Nanobody mutations against an anti-sigma factor antagonist

The target is an anti-sigma factor antagonist from a Solirubrobacterales bacterium, possibly one domain of it: MQCAATPLRIETVERGGSLVLVVEGELDIATSPALDEALVRARATNAPRIVVQLDGVSFIDSTGLHVLIKHTGATVGHARIHLTKGSPQTQRLFELSGAFDYLPFVVD

The starting nanobody, numbered sequentially along its chain, is: QVQLQESGGGLVQPGGSLRLSCAASGTTISSKGLGWYRQAPGKERELVASIFSNGFTFYAESVEGRFTISRDNVKNTLYLQMNSLKPEDTAMYYCRDFMEPSWGQGTQVTVSS

Structure prediction before any mutation:
Amino acid sequence: MQCAATPLRIETVERGGSLVLVVEGELDIATSPALDEALVRARATNAPRIVVQLDGVSFIDSTGLHVLIKHTGATVGHARIHLTKGSPQTQRLFELSGAFDYLPFVVD
Amino acid sequence: QVQLQESGGGLVQPGGSLRLSCAASGTTISSKGLGWYRQAPGKERELVASIFSNGFTFYAESVEGRFTISRDNVKNTLYLQMNSLKPEDTAMYYCRDFMEPSWGQGTQVTVSS
């Protein structure tokens, strides 16, 4: 189903052996499939580390959060995919959802 | 040692309902992040529903509004209520503790007319 034009932009860049997905915009039912597809493609590469940069994300709903859990929550202690924490509002969402302890955040 | 045992699968017609159970032993599920996954033939396992210790739940778009994950802390059992089943829901279903590397035997759900 074609949803309203709420743009999500994903730029893929390589930094020091990591593949970085720079995500900007809103993650909701309309846009989360784009992130899901980008992560599937990133996982198919040989990059030893993938970083999802959420600093440009202005909104995440439960569909967006599901995609993040899907790609990060199955790896015990050896996550290949890491997330930045994003804005304070995004961090608060992760905490309130109960997912914060299960998401592999980069250490600054 | 944590062990999770899936049950409740079966053959059902489109539009039907099933409730899957995941009985836990060796741990208390109330403090854990848990999920239901499914694997159709020739495809990789996919997460369809998750529940966290605070009770919040999350769903794949394809099952939102039709599936409900829940747990019963007294029975130490995780559930997946599946309503309005479609042929594309046919798969082997697995429950999993997100921090555990191993998979159970699964329970088969087949939706066909």

Every structure here, and every gain, loss or lack of change, is a computational estimate rather than a measurement.

1. M99R is predicted to be favorable for binding. In the binder's CDR3, M99 lies against target Y102. Arginine keeps that contact and adds a hydrogen bond to the backbone of target D101. A long side chain with a polar tip can do both jobs, which may explain the gain. M99R is carried forward.

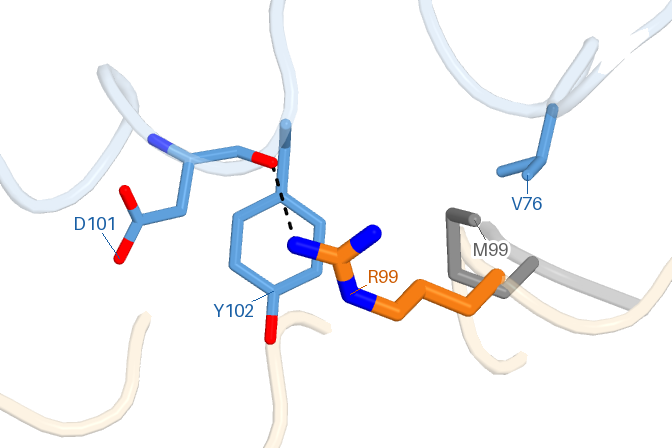
M99R near target V76, D101 and Y102, with the old side chain in gray, the new one in orange and target residues in blue. Here and below, any dashes link polar atoms that lie close in one sampled model; only those that persist from model to model count as bonds in the text.

2. Binding-wise, the G33L+Y59L+F98H variant is predicted to be severely impaired. In the best design so far, the backbone of G33 in CDR1 hydrogen-bonds to target Y102, F98 in CDR3 rests on the same tyrosine, and Y59 in CDR2 grazes target H66. The variant has no reliable modelled pose. Disturbing two partners of Y102 is a plausible cause, but the three mutations cannot be separated. None is kept.

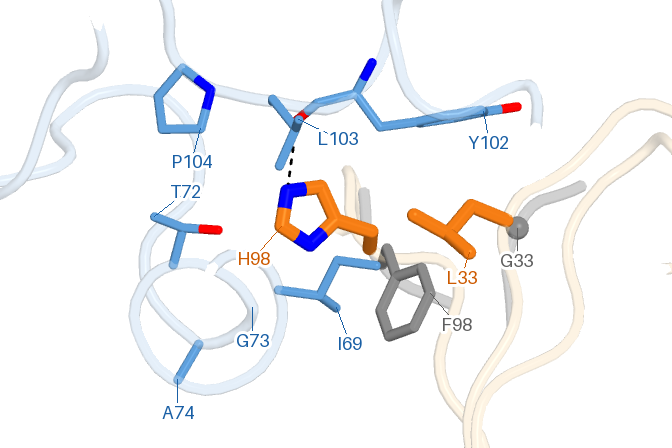
F98H and G33L, with target I69, G73, A74 and Y102 among the surrounding residues.

3. S31R is likely a wash for predicted binding. Serine at this CDR1 position only brushes target Y102, and arginine does no more. The position seems too peripheral for extra length and charge to matter, and S31 stays.

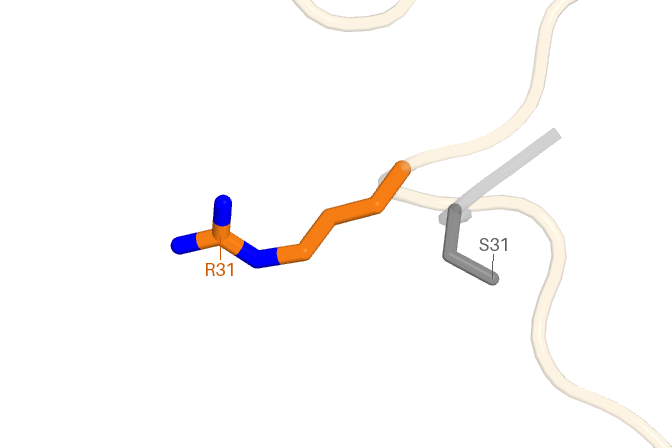
S31R, with no target residue close enough to be drawn.

4. S31T+F56L+F98I is predicted to be neutral for binding. T31 remains at the fringe of target Y102, and L56 in CDR2 lies against target S97 as phenylalanine did. I98 keeps the contact with Y102 and also reaches target I69 and G73. Aliphatic side chains apparently can stand in for these two rings, but the added contacts bring no net gain, and the set is not adopted.

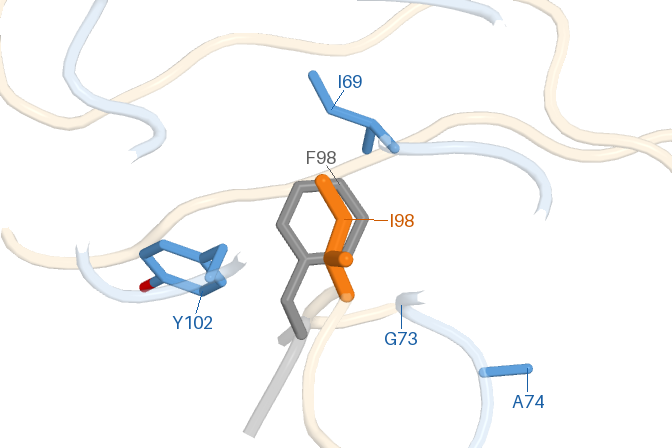
F98I beside target I69, G73, A74 and Y102.

5. Binding-wise, the K32F+N54Y variant is predicted to be impaired. K32 in CDR1 has only a glancing contact with target Y102, whereas N54 in CDR2 hydrogen-bonds to the backbone of target L96 and S97. The variant cannot be placed on the target with confidence. Tyrosine is probably unable to reproduce the short reach of the asparagine amide, though K32F may also contribute. Both are dropped.

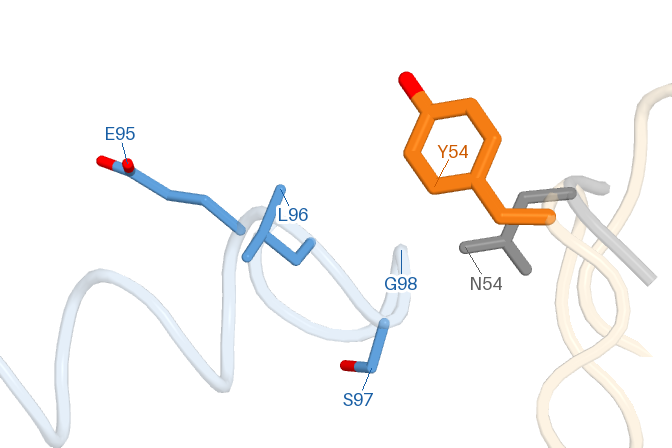
N54Y next to target E95, L96, S97 and G98.

6. G33F+F56Y is likely a major setback for predicted binding, and no dependable pose emerges. F56Y adds only a hydroxyl to a ring that lies on target S97. G33F puts an entire ring where the binder's backbone comes close enough to hydrogen-bond to target Y102. Crowding there is the more natural suspect, although this pair does not isolate it. Neither is kept.

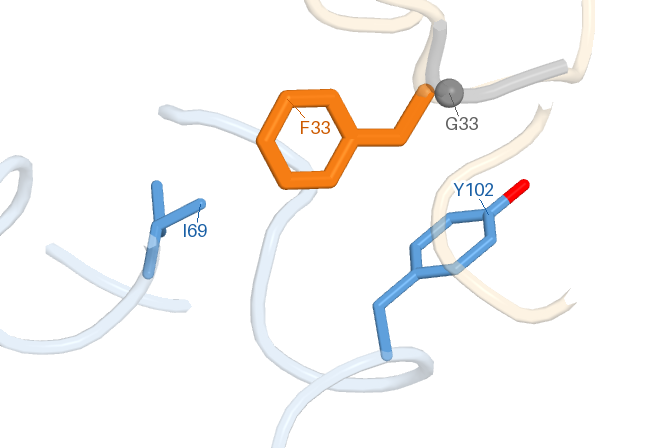
G33F with target I69 and Y102.

7. F56S+F58Y+R99I is predicted to be neutral for binding. In CDR2, Y58 keeps the phenylalanine's contacts with target S62, L65, I69 and S97 and adds a hydrogen bond to the S97 backbone, while binder N54 loses its own bond to that backbone. The small S56 only skims target L96 and S97. I99 still lies on target Y102 but cannot hydrogen-bond to target D101. Gains and losses may cancel, and the best design so far is unchanged.

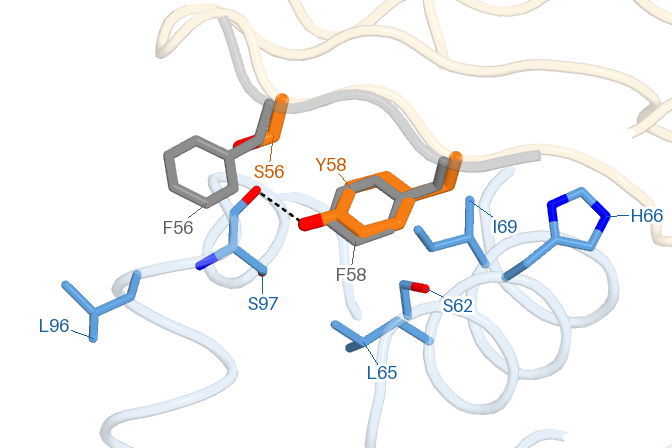
F58Y and F56S near target S62, L65, H66, I69, L96 and S97.

8. Binding-wise, the F52W variant is predicted to be severely impaired. F52 in CDR2 sits among target I69, G98, A99 and Y102, a largely nonpolar patch that suits a phenyl ring. With tryptophan, the model finds no convincing pose. This single mutation suggests that the site needs a particular shape and cannot take the larger indole. F52 stays.

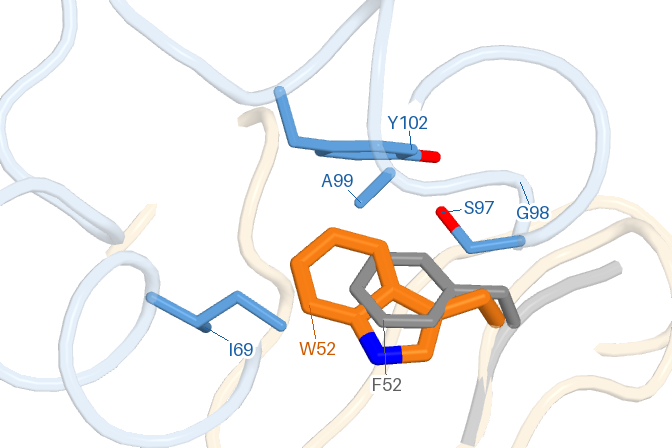
F52W laid onto the earlier design's pose, among target I69, S97, G98, A99 and Y102.

9. G33M is likely a major setback for predicted binding. Glycine offers its backbone to target Y102, and with methionine there is no trustworthy pose. Here position 33 is tested alone, and even a flexible side chain is poorly tolerated. Either the space is too tight or the loop needs glycine's backbone freedom, which could also account for rounds 2 and 6. G33 stays.

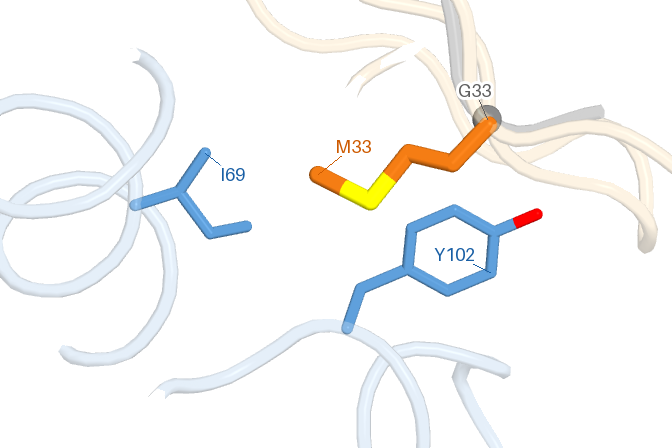
G33M beside target I69 and Y102.

10. F52Y+F58G+F98V is predicted to be strongly unfavorable for binding. Three of the binder's rings change together: F52 gains a hydroxyl in its nonpolar site, the ring of F58 is removed from target S62, L65, I69 and S97, and F98 shrinks beside target Y102. No pose is modelled with confidence, so the loss cannot be assigned to any one mutation. The set is discarded.

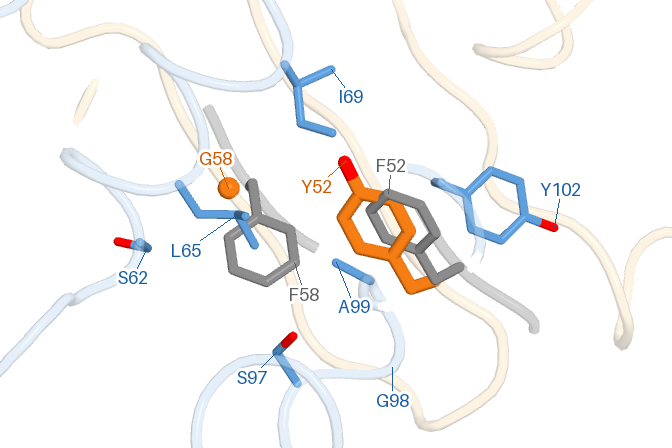
F52Y and F58G with target S62, L65, I69, S97, G98, A99 and Y102.

11. Binding-wise, the F52R+F56L+R96S variant is predicted to be severely impaired, with no credible pose. F52R brings a charge to the nonpolar site by target I69 and Y102, and R96S shortens a CDR3 side chain that touches target A74. F56L was part of a neutral set in round 4, so the other two are the likelier causes. None is carried forward.

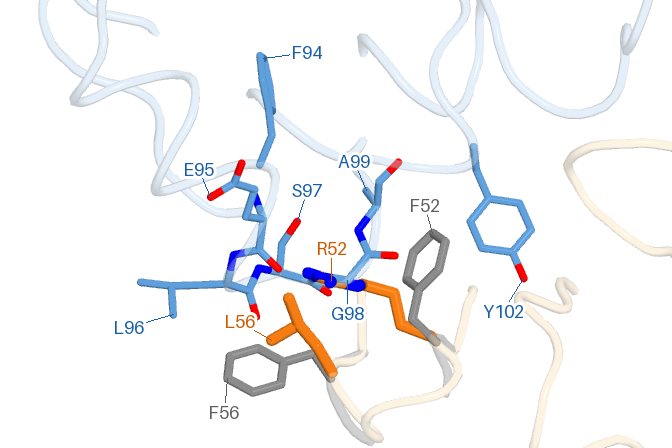
F52R and F56L laid onto the earlier design's pose, near target L96, S97, G98, A99 and Y102.

12. F58G+E100S is likely a major improvement in predicted binding. The pose shifts. The ring at 58 no longer covers target S62, L65, I69 and S97, and the glycine backbone instead hydrogen-bonds to target H66, as does S50 in CDR2. Binder F52 trades target G98 and A99 for L65 and S97, and N54 loses its bond to the target L96 backbone.

Removing the ring may let CDR2 settle closer to the helix bearing H66. Position 100 in CDR3 makes no stable contact before or after, but losing its negative charge could matter too. F58G also appeared in round 10, where it was paired with changes to F52 and F98. Both F58G and E100S are carried forward.

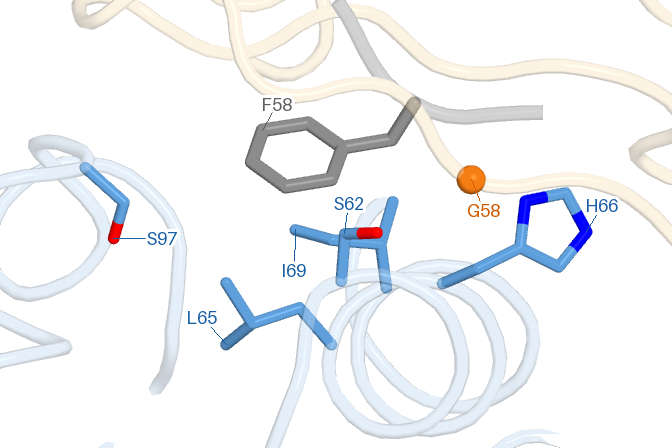
F58G facing target S62, L65, H66, I69 and S97.

13. F52I+R99N is predicted to be strongly unfavorable for binding. In the shifted pose, binder F52 lies on target L65, I69 and S97, and R99 on target Y102. The variant has no reliable pose. Branched isoleucine may fit poorly where a flat ring sat, and asparagine has less reach than arginine, so either could be responsible. Both are dropped.

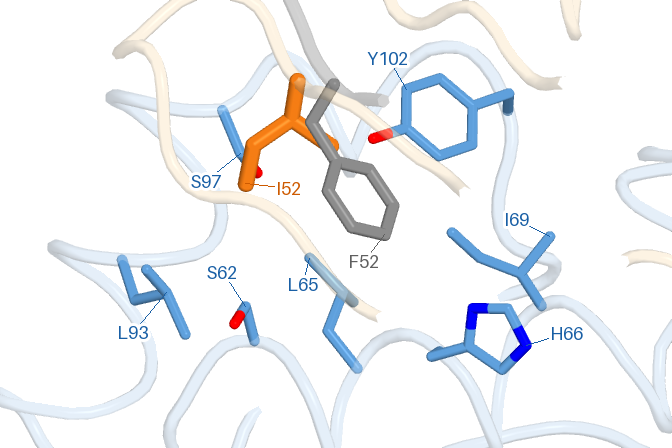
F52I among target S62, L65, H66, I69, L93, S97 and Y102.

14. Binding-wise, the K32L+G33R+S53N variant is predicted to be severely impaired. R33 forms a salt bridge with target D101 and lies against Y102, but glycine's backbone hydrogen bond is gone. In CDR2, N53 keeps the backbone-to-backbone bond with target S97 and touches S97 and G98, yet lacks serine's hydrogen bond to Y102. L32 makes no lasting contact. The salt bridge apparently cannot make up for these losses, consistent with a need for glycine at 33. The set is not kept.

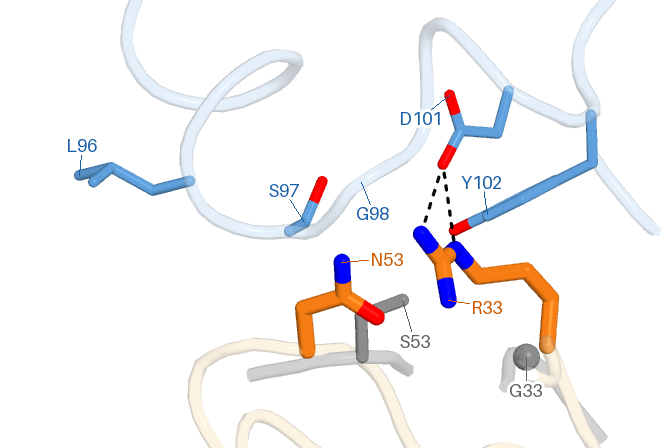
S53N and G33R near target L96, S97, G98, D101 and Y102.

15. S50Q+Y59L is likely a major setback for predicted binding. Binder S50 hydrogen-bonds to target H66, which Y59 only grazes, and the variant cannot be placed with confidence. Glutamine may be too long for the closely approaching histidine. However, Y59L was also in the unfavorable set of round 2, and the tyrosine could be supporting the nanobody's own structure. Both original residues stay.

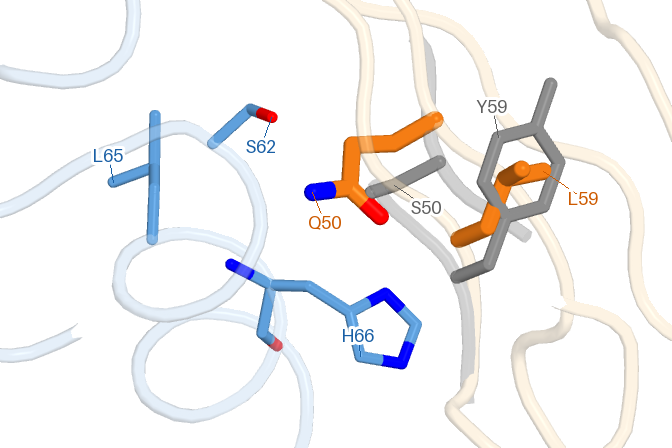
S50Q and Y59L beside target S62, L65 and H66.

16. S31R+S53R+T57Q is predicted to be favorable for binding. R53 gives up serine's hydrogen bond to target Y102 but keeps the backbone pairing with target S97, lies along S97 and G98, and forms a salt bridge with target D101. Q57 in CDR2 keeps the backbone hydrogen bond that threonine made to target S62, and R31 has no stable contact. The salt bridge, made this time with G33 intact, is the most plausible source of the gain, though it is not tested alone. All three are carried forward.

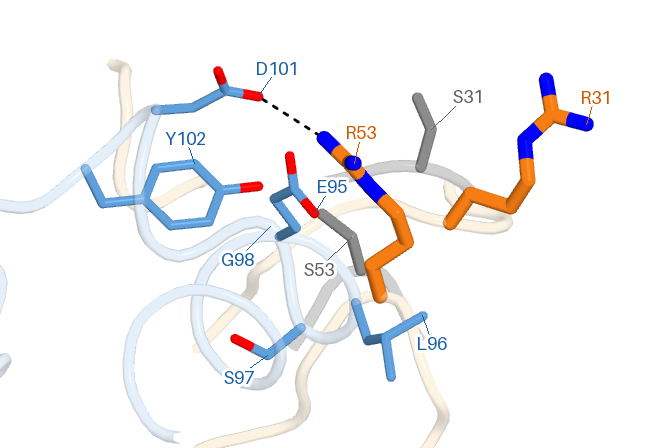
S53R and S31R, with target L96, S97, G98, D101 and Y102 among the residues drawn.

17. Binding-wise, the G55D+P101S variant is predicted to be improved. Neither binder position, 55 in CDR2 or 101 in CDR3, touches the target steadily before or after, so direct contacts do not explain the result. Elsewhere, F52 regains target A99, F56 gains target L96, and N54 swaps its packing on L96 and S97 for a hydrogen bond to the L96 backbone. Framework L47 loses a backbone bond to target H66. The effect may come through loop shape. Both mutations are carried forward.

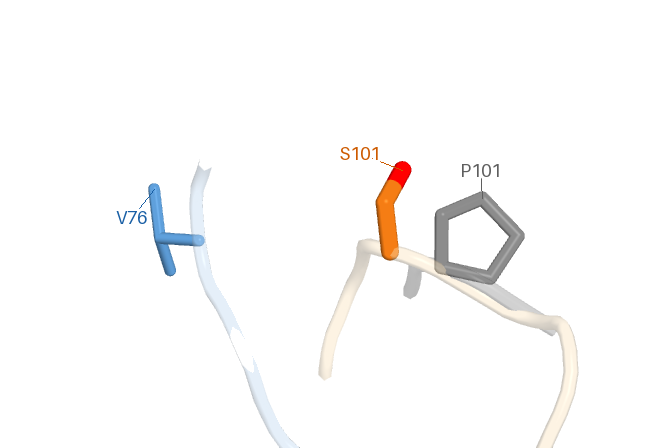
P101S with target V76.

18. F52L+Q57L is likely a setback for predicted binding. L52 still reaches target L65, I69, S97 and Y102, but loses target A99. L57 keeps the backbone hydrogen bond to target S62, which needs no particular side chain. Leucine probably fills the site at 52 less fully than phenylalanine, although a cost from Q57L cannot be excluded. Neither is kept.

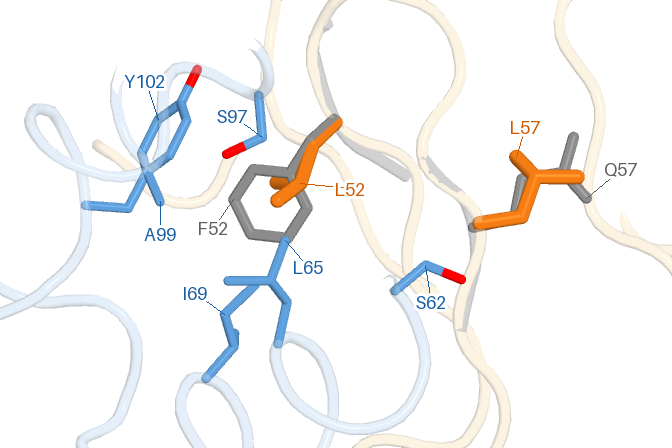
F52L and Q57L near target S62, L65, I69, S97, A99 and Y102.

The best design overall comes from round 17 and carries S31R+S53R+G55D+T57Q+F58G+M99R+E100S+P101S. It is predicted to bind far better than the starting nanobody, with a confidently modelled interface.

Its sequence is: QVQLQESGGGLVQPGGSLRLSCAASGTTISRKGLGWYRQAPGKERELVASIFRNDFQGYAESVEGRFTISRDNVKNTLYLQMNSLKPEDTAMYYCRDFRSSSWGQGTQVTVSS

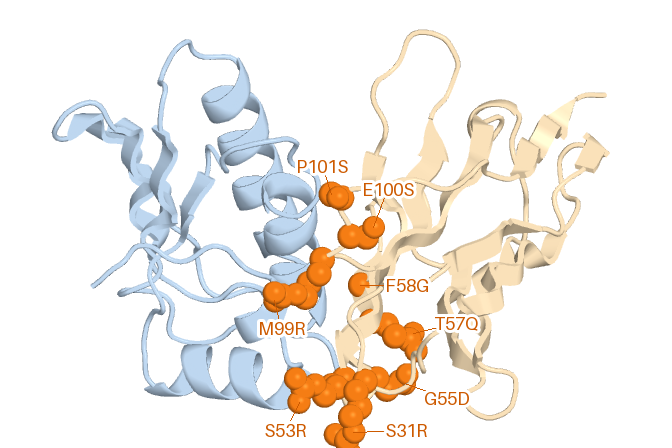
The final complex, with the target in pale blue, the binder in pale orange and the side chains that differ from the start as orange spheres.

What the predictions favor against this target is, first, a nonpolar center. Binder F52 covers target L65, I69, S97, A99 and Y102, and every variant that replaces it fares worse, though only tryptophan is tested alone. Around it, F56 lies on target S62, L93, L96 and S97, F98 on I69 and Y102, and framework L47 on H66, I69 and K70. Positions 56 and 98 look more forgiving, since aliphatic replacements were neutral in the earlier pose.

Second, the predictions favor small residues where the binder comes closest. Glycine at 33 goes with a backbone hydrogen bond to target Y102. Serine at 50 and glycine at 58 hydrogen-bond to target H66, joined by the backbone of A60, while the backbone at 57 bonds to target S62.

Third, they favor polar side chains of suitable reach at the edges. Binder R53 pairs with the charge of target D101, R99 bonds to the D101 backbone while lying on Y102, and the short amide of N54 meets the target L96 backbone.

The changes to avoid are a side chain at 33 and any substitute for the phenyl ring at 52. Bulkier residues at 50 and 54, and leucine at 59, are also suspect, although that evidence comes only from combined mutations.